Interviewer: The target is ribosome maturation factor RimM from a Dadabacteria bacterium, possibly just one domain: MALPESAKQSLVLYGKITKRHGLSGEVKMFAFGGHPETLSRVKKVYIEVPDRTEPGKFILSKVRTQKNTAILKLKGVDTPEAADGLRNLNVLVERDDLQPPGEDEYYWSDLIGLQVCTSRGETIGEVRDLIDSGGHDILVIKSSGRGREFLVPFVKRFVTAVDLDGSVITVEPVEGLLE

The starting binder is a nanobody, numbered sequentially along its chain: QVQLQESGGGLVQAGGSLRLSCAASGSIDFILIMGWYRQAPGKEREFVAGITIDGITYYADSVKGRFTISRDNAKNTVYLQMNSLKPEDTAVYYCAVGDPGLGEVDLEDPERYNYWGQGTQVTVSS

The two are predicted to dock like this:
């Protein structure tokens, strides 16, 4: 069985059902990460059901959002009793159903492991981590040779290209020798 | 443009402890490395300790085991906890911070630090 696991085609933990809602089988979900409005653009979710090896697939017929929660109508969940049966269960969505990052937005998990090169093709190292610094991410780069470390802010001034297919980030040399 | 405010210096008896703080403010986008240097009368400024934004530390041999550097990235503040102080630790202590370049991180190299504080006096009496 090929589980939809942590691969990039896998399911992402999105929220948790907290209680039933109303008389028609709706459920209330708390959205981890605080962006429940994304569900307005997907047609299905997966719910981790006890005693199952795979999450159950449910079609969304209605979604309403309120602050950091959402009220979901799931096809086939039509009574308060059925909705109660889903309480405290995790809600997952396919990674591909999440809004893709914008042209200049990247997930940290997609950046970790990329090779880092200068615009002249000089290899600096590999991205080992990222750090949030006041609204900007800092790439933590470890050299392949001597374990040396480079710290590069992930901004256009320093990072000129990100090639996820080629697994390479291109940086601009800026230490006083540029320009 | 960047202001460094050291605090926590003073007079302490040998064997005692002090904690230095240095907060960075002003128009600096990134503080990737922070460090402490010291200068005793008649001597050259020497490295004491440094720390990267991801928490890697390095210490001068003369302070290993007695001094601990730490930083609070949200406050752009670096700290130096100085324990088991000796009269030879008497000096003006300077904080320093560095912003980015493609240069390799080298916490002992004073040229990696772009901004320097005015210093705080630490005096250890016997």
């Amino acid at each position: 069985m090929a589980l939809p696991e942590s691969a990039k085609q896998s399911l992402v933990l999105y929220g948790k059902i907290t209680k039933r809602h109303g008389l028609s089988g709706e459920v209330k979900m708390f959205a981890f990460g605080g962006h429940p409005e994304t569900l307005s653009r997907v047609k299905k979710v997966y719910i981790e059901v006890p005693d199952r090896t795979e999450p159950g697939k449910f079609i969304l017929s209605k979604v309403r959002t309120q602050k950091n929660t959402a009220i979901l109508k799931l096809k086939g969940v039509d009574t308060p009793e059925a909705a109660d049966g889903l309480r405290n269960l995790n809600v997952l969505v396919e990674r591909d159903d999440l809004q893709p990052p914008g042209e200049d937005e990247y997930y940290w998990s997609d950046l970790i492991g990329l090779q880092v090169c200068t615009s002249r093709g000089e290899t600096i190292g590999e991205v080992r981590d990222l750090i949030d610094s006041g609204g900007h991410d800092i790439l933590v780069i470890k050299s392949s040779g001597r374990g040396r470390e480079f710290l590069v802010p992930f901004v256009k001034r320093f990072v000129t290209a990100v090639d996820l297919d080629g697994s390479v980030i291109t940086v601009e040399p800026v230490e006083g020798l540029l320009e | 443009q960047v202001q460094l405010q050291e605090s926590g210096g003073g007079l302490v008896q040998a064997g005692g402890s002090l904690r230095l703080s240095c907060a960075a403010s002003g128009s600096i986008d990134f503080i990737l490395i922070m460090g402490w240097y010291r200068q005793a009368p008649g001597k050259e400024r020497e490295f004491v300790a440094g720390i990267t934004i991801d928490g890697i530390t390095y210490y001068a041999d003369s302070v290993k085991g007695r001094f601990t550097i730490s930083r609070d990235n949200a406050k752009n503040t670096v700290y130096l906890q100085m324990n088991s102080l000796k009269p030879e630790d008497t000096a003006v202590y300077y904080c320093a911070v560095g912003d980015p370049g493609l240069g390799e991180v080298d916490l002992e190299d004073p040229e990696r630090y772009n901004y320097w504080g005015q210093g705080t006096q630490v005096t250890v009496s016997s």

What is the site like?

Designer: Its strands carry hydrophobic residues such as I138, F150 and L151, alongside charged R148 and E149. The binder meets it with F30 and L32 in CDR1, I53 and D54 in CDR2, and L102, E104 and V105 in CDR3. Structures and binding changes here are computed, not measured, and reflect how each predicted interface scores. Each variant is compared with the template, the best design so far.

Interviewer: What does L32→M/I53→T do?

Designer: The modelled interface deteriorates, with no reliable pose. Both original side chains rest on target L151, so a flexible methionine and a more polar threonine may weaken that hydrophobic cover.

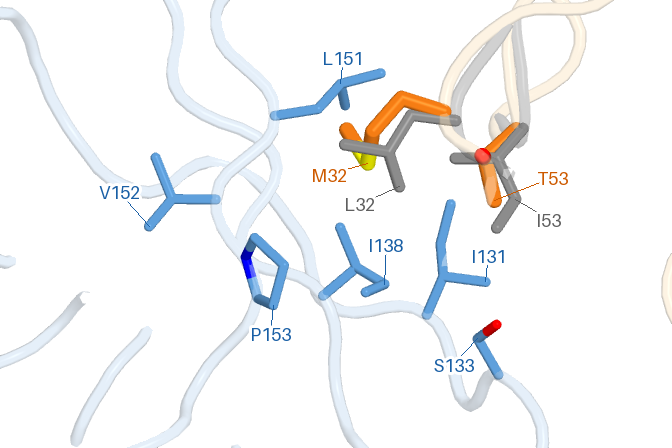
L32→M/I53→T near target I131, I138 and L151, with old side chains gray, new ones orange and target residues blue. The close-ups each come from a single predicted structure, whose polar contacts are dashed; the description keeps to bonds found in a majority of the models.

Interviewer: And L32→V/G103→M?

Designer: The score is essentially unchanged, so the template stays. The shorter valine keeps target L151 but loses I138, which binder I53 picks up. M103 only grazes target F150, and binder E104 loses its salt bridge to R148.

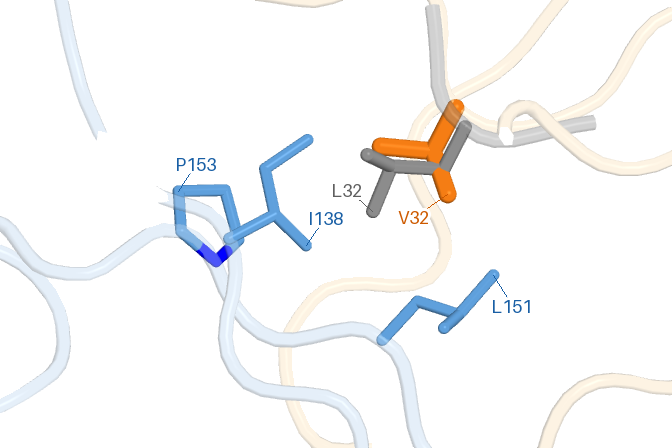
L32→V beside target I138, L151 and P153.

Interviewer: How about I53→W/V105→L?

Designer: It is inferior by the score, and its placement is uncertain. Binder V105 lies against target E149, F150 and L151, with a backbone hydrogen bond to E149. Leucine might disturb that fit, or tryptophan might crowd target I131.

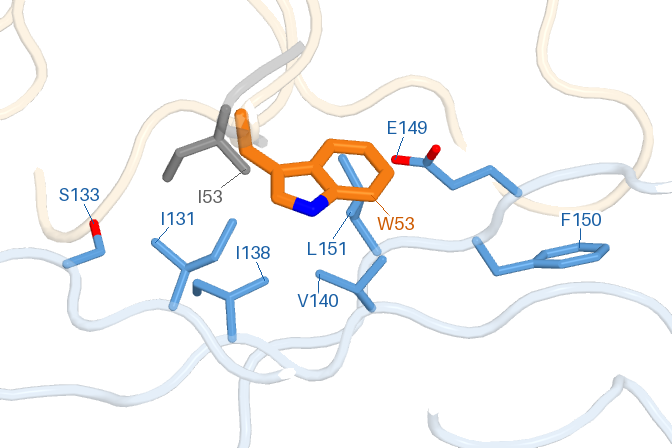
I53→W near target I131, I138 and L151.

Interviewer: What happens with T52→R/I53→V?

Designer: The modelled interface improves, and this becomes the template. Threonine hardly reaches the target, whereas arginine forms a salt bridge with E149. Binder D54 no longer sits close to that like charge, and V53 contacts target I138 instead of I131 and L151. Better charge pairing is a plausible cause, though the mutations arrive together.

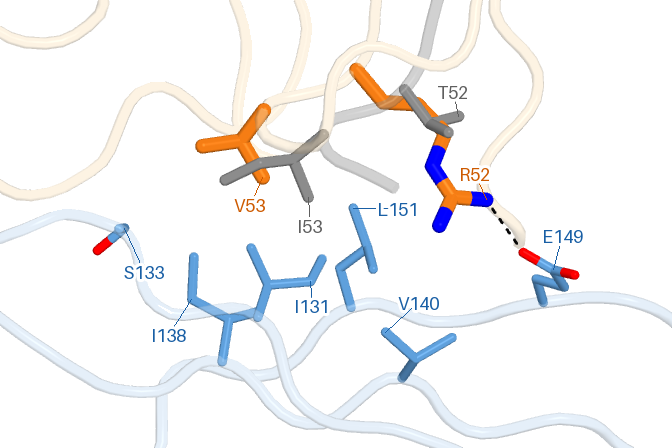
T52→R/I53→V with target I138, E149 and L151.

Interviewer: What about L32→F/Y115→F?

Designer: Predicted binding weakens sharply, leaving no dependable pose. Phenylalanine may be too bulky where L32 fits against target I138, L151 and P153. In CDR3, F115 lacks the hydroxyl that lets tyrosine hydrogen-bond to the backbone of target L178.

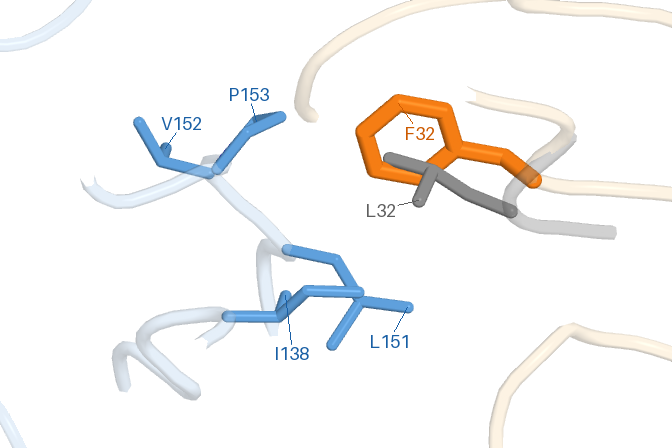
L32→F beside target I138, L151 and P153.

Interviewer: And R52→N/E104→Y?

Designer: This is far inferior by the score, with no trustworthy pose. Neutral asparagine cannot keep the salt bridge to target E149, and tyrosine puts a ring where glutamate lies along target R148 and F150.

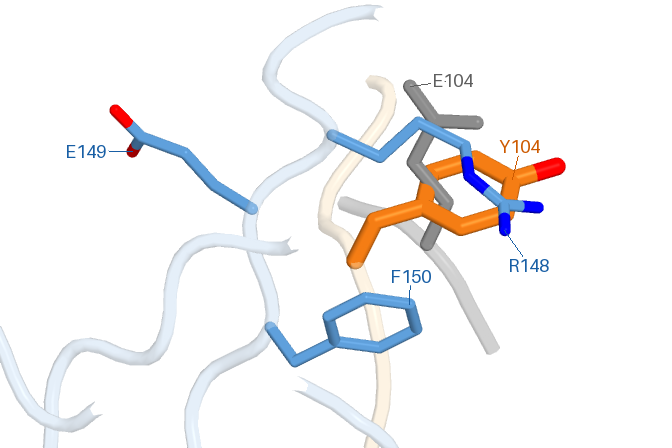
E104→Y near target R148, E149 and F150.

Interviewer: How does V53→Y/D99→V fare?

Designer: The modelled interface deteriorates badly, and the pose is unresolved. Tyrosine may not fit where valine meets target I138. The contacts of CDR3's D99 with target L177 and L178 suggest no obvious objection to valine.

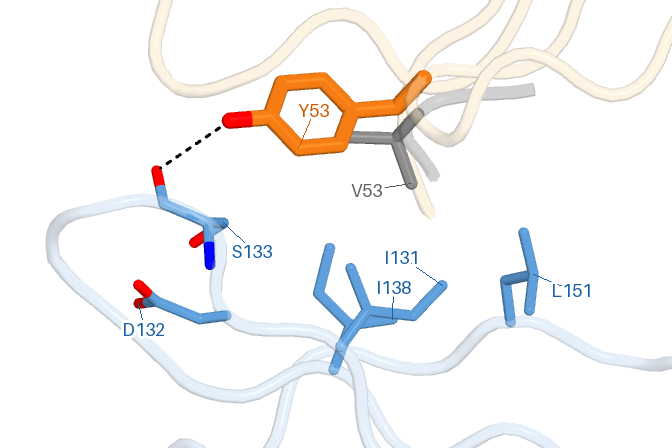
V53→Y near target I131, S133 and I138.

Interviewer: What of L32→W/V105→R?

Designer: It is predicted to weaken binding greatly, without a credible pose. Both mutations enlarge compact side chains touching target L151, and arginine adds charge there, so crowding or poor solvation may be responsible.

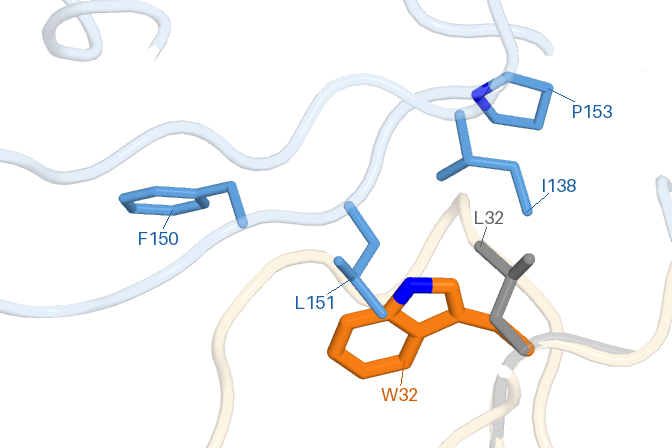
L32→W beside target I138, L151 and P153.

Interviewer: And G101→N/V105→I?

Designer: The score holds about level, and the template stays. The pose shifts, with N101 in CDR3 only brushing the target. Isoleucine, β-branched like valine, keeps the backbone bond to target E149 and the packing on L151, but binder L32 and L102 lose some contacts.

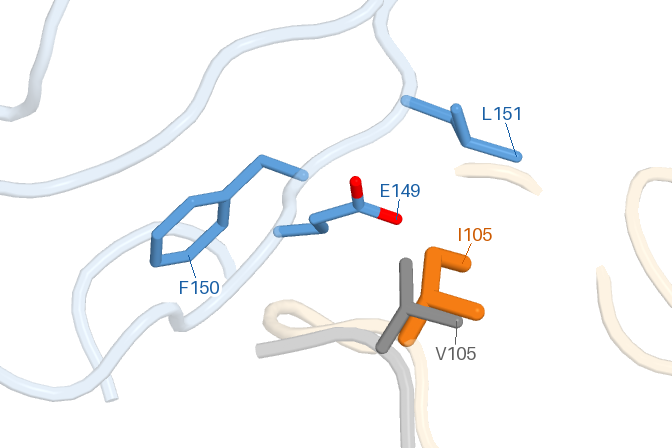
V105→I along target E149, F150 and L151.

Interviewer: What does G101→D/Y115→L give?

Designer: A much inferior score and no convincing pose. Leucine cannot make tyrosine's hydrogen bond to target L178. Glycine scarcely touches the target, but aspartate adds charge and could restrict the loop.

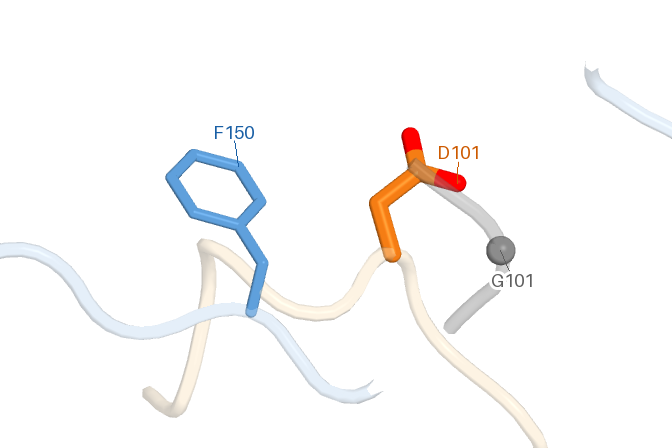
G101→D near target F150.

Interviewer: How about F30→V/D99→N?

Designer: Predicted binding barely moves, so neither mutation is kept. Binder F30 covers target H136, P153, V155 and F158, while valine retains only P153. N99 keeps target L177 but loses L178. The pose shifts and binder Y115 gains L177, though the contacts don't fully explain this tolerance.

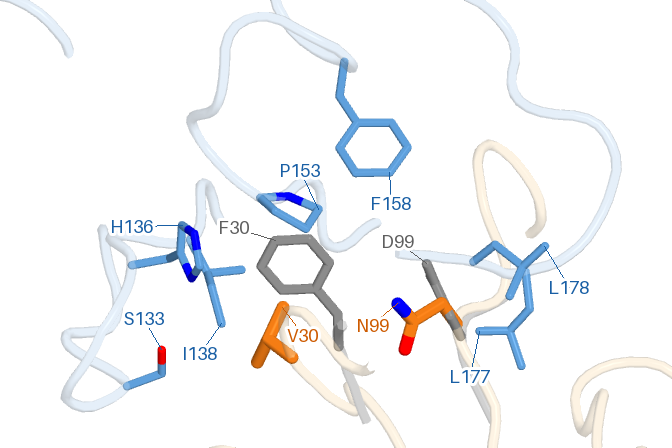
F30→V/D99→N with target H136, P153, F158 and L177.

Interviewer: And D29→Y/N114→F?

Designer: The modelled interface deteriorates, and no pose is well supported. Tyrosine removes the salt bridge between CDR1's D29 and target R157. Phenylalanine replaces a smaller CDR3 residue resting on target L178, so either mutation could contribute.

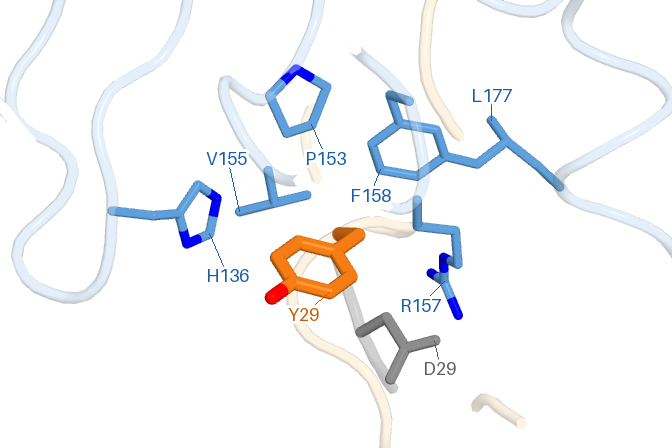
D29→Y near target V155, R157 and F158.

Interviewer: What happens with L32→F/D99→R?

Designer: Binding is predicted to weaken markedly, with placement uncertain. Arginine reverses the charge beside target L177 and L178. Phenylalanine at 32 now appears in two poor variants, which suggests crowding near target L151 without proving it.

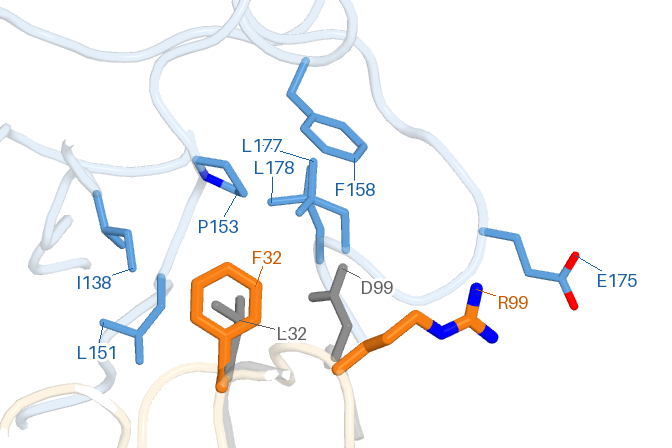
L32→F/D99→R with target I138, L151, L177 and L178.

Interviewer: And R52→N/V105→A?

Designer: By the score it is far inferior, and it lacks a reliable pose. The salt bridge to target E149 is again removed, and alanine offers less surface to F150 and L151.

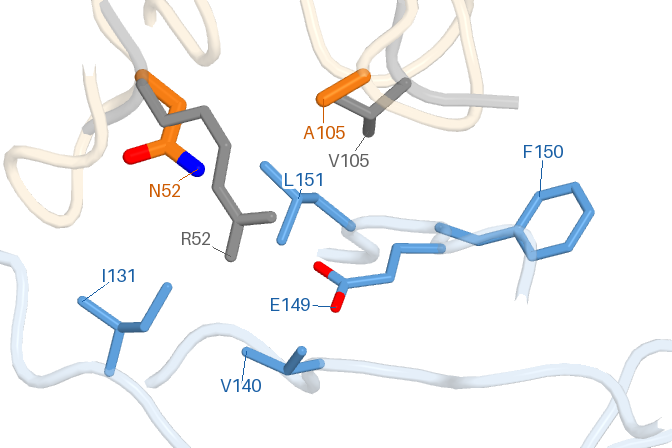
R52→N/V105→A near target E149, F150 and L151.

Interviewer: What about D99→K/G103→L?

Designer: It is predicted to strengthen binding and becomes the template. G103 only skims target F150, but L103 makes a backbone hydrogen bond with L151. Since the bond uses no side-chain atoms, leucine may help by shaping the loop. K99 has no persistent target contact. Binder L102 gains F150 while losing V171 and P173, and E104 leaves R148.

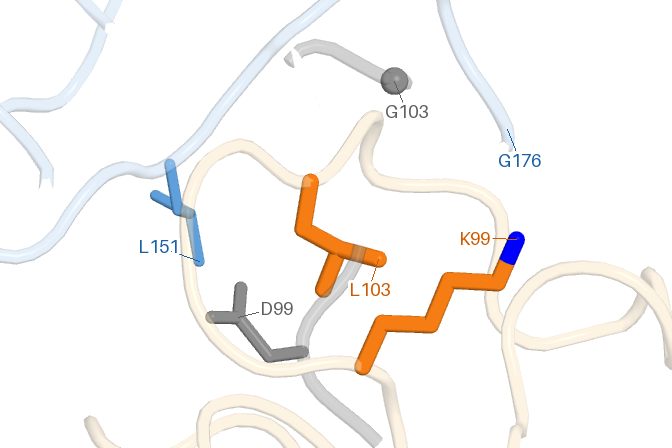
D99→K/G103→L with target L151 and G176.

Interviewer: And G98→N/L102→W?

Designer: The modelled interface improves, making this the template. Tryptophan keeps leucine's contacts with target I124, F150 and V152, loses L177, and reaches F158, V171, E172, P173 and V174. It also hydrogen-bonds to the E172 backbone. Binder E104 regains R148, while L32 and V105 lose some packing. Position 98 has no stable target contact before or after, so the broad indole is the likelier cause, though it isn't isolated.

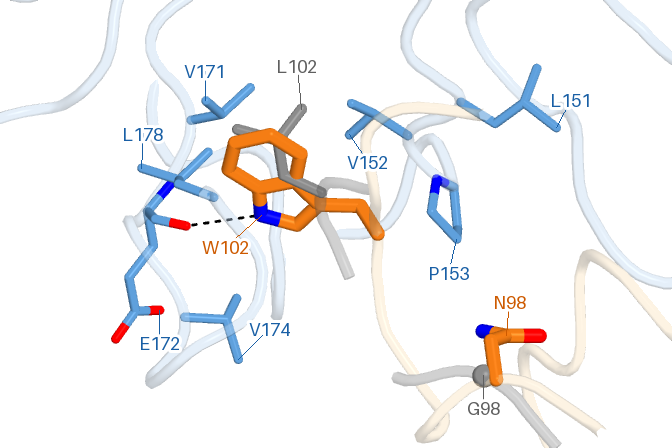
G98→N/L102→W with target V152, V171, E172 and V174.

Interviewer: Which design is best overall?

Designer: This one, carrying T52→R/I53→V/G98→N/D99→K/L102→W/G103→L. It is far superior to the start by the score, although its predicted interface is only moderately confident: QVQLQESGGGLVQAGGSLRLSCAASGSIDFILIMGWYRQAPGKEREFVAGIRVDGITYYADSVKGRFTISRDNAKNTVYLQMNSLKPEDTAVYYCAVNKPGWLEVDLEDPERYNYWGQGTQVTVSS

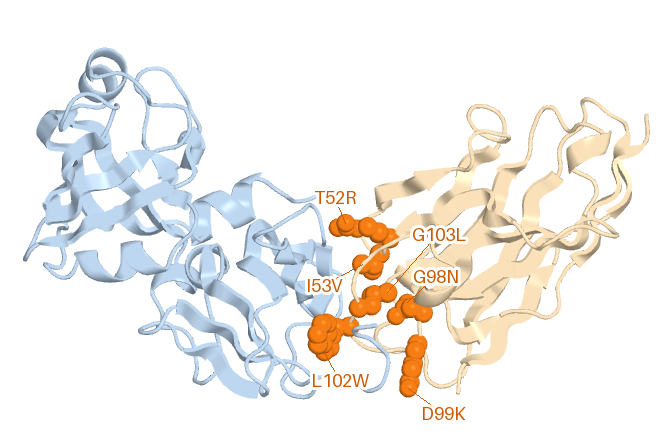
The final complex, with the target pale blue, the binder pale orange and side chains that differ from the start as orange spheres.

Interviewer: What does this target want from a binder?

Designer: The predictions favor a CDR3 lying along the target's strand, with binder 103 and 105 making backbone bonds to L151 and E149. They favor tryptophan at 102 for the hydrophobic patch around target V152 and V171, leucine at 103, and valine or isoleucine at 105. Compact aliphatic residues suit binder 32 and 53, near target L151 and I138. Charges are best paired, binder R52 with target E149 and binder E104 with target R148.

They disfavor aromatic rings at binder 32 and 53, and losing R52, Y115's hydroxyl or D29's charge. Those warnings all come from paired mutations, so each individual attribution remains an inference.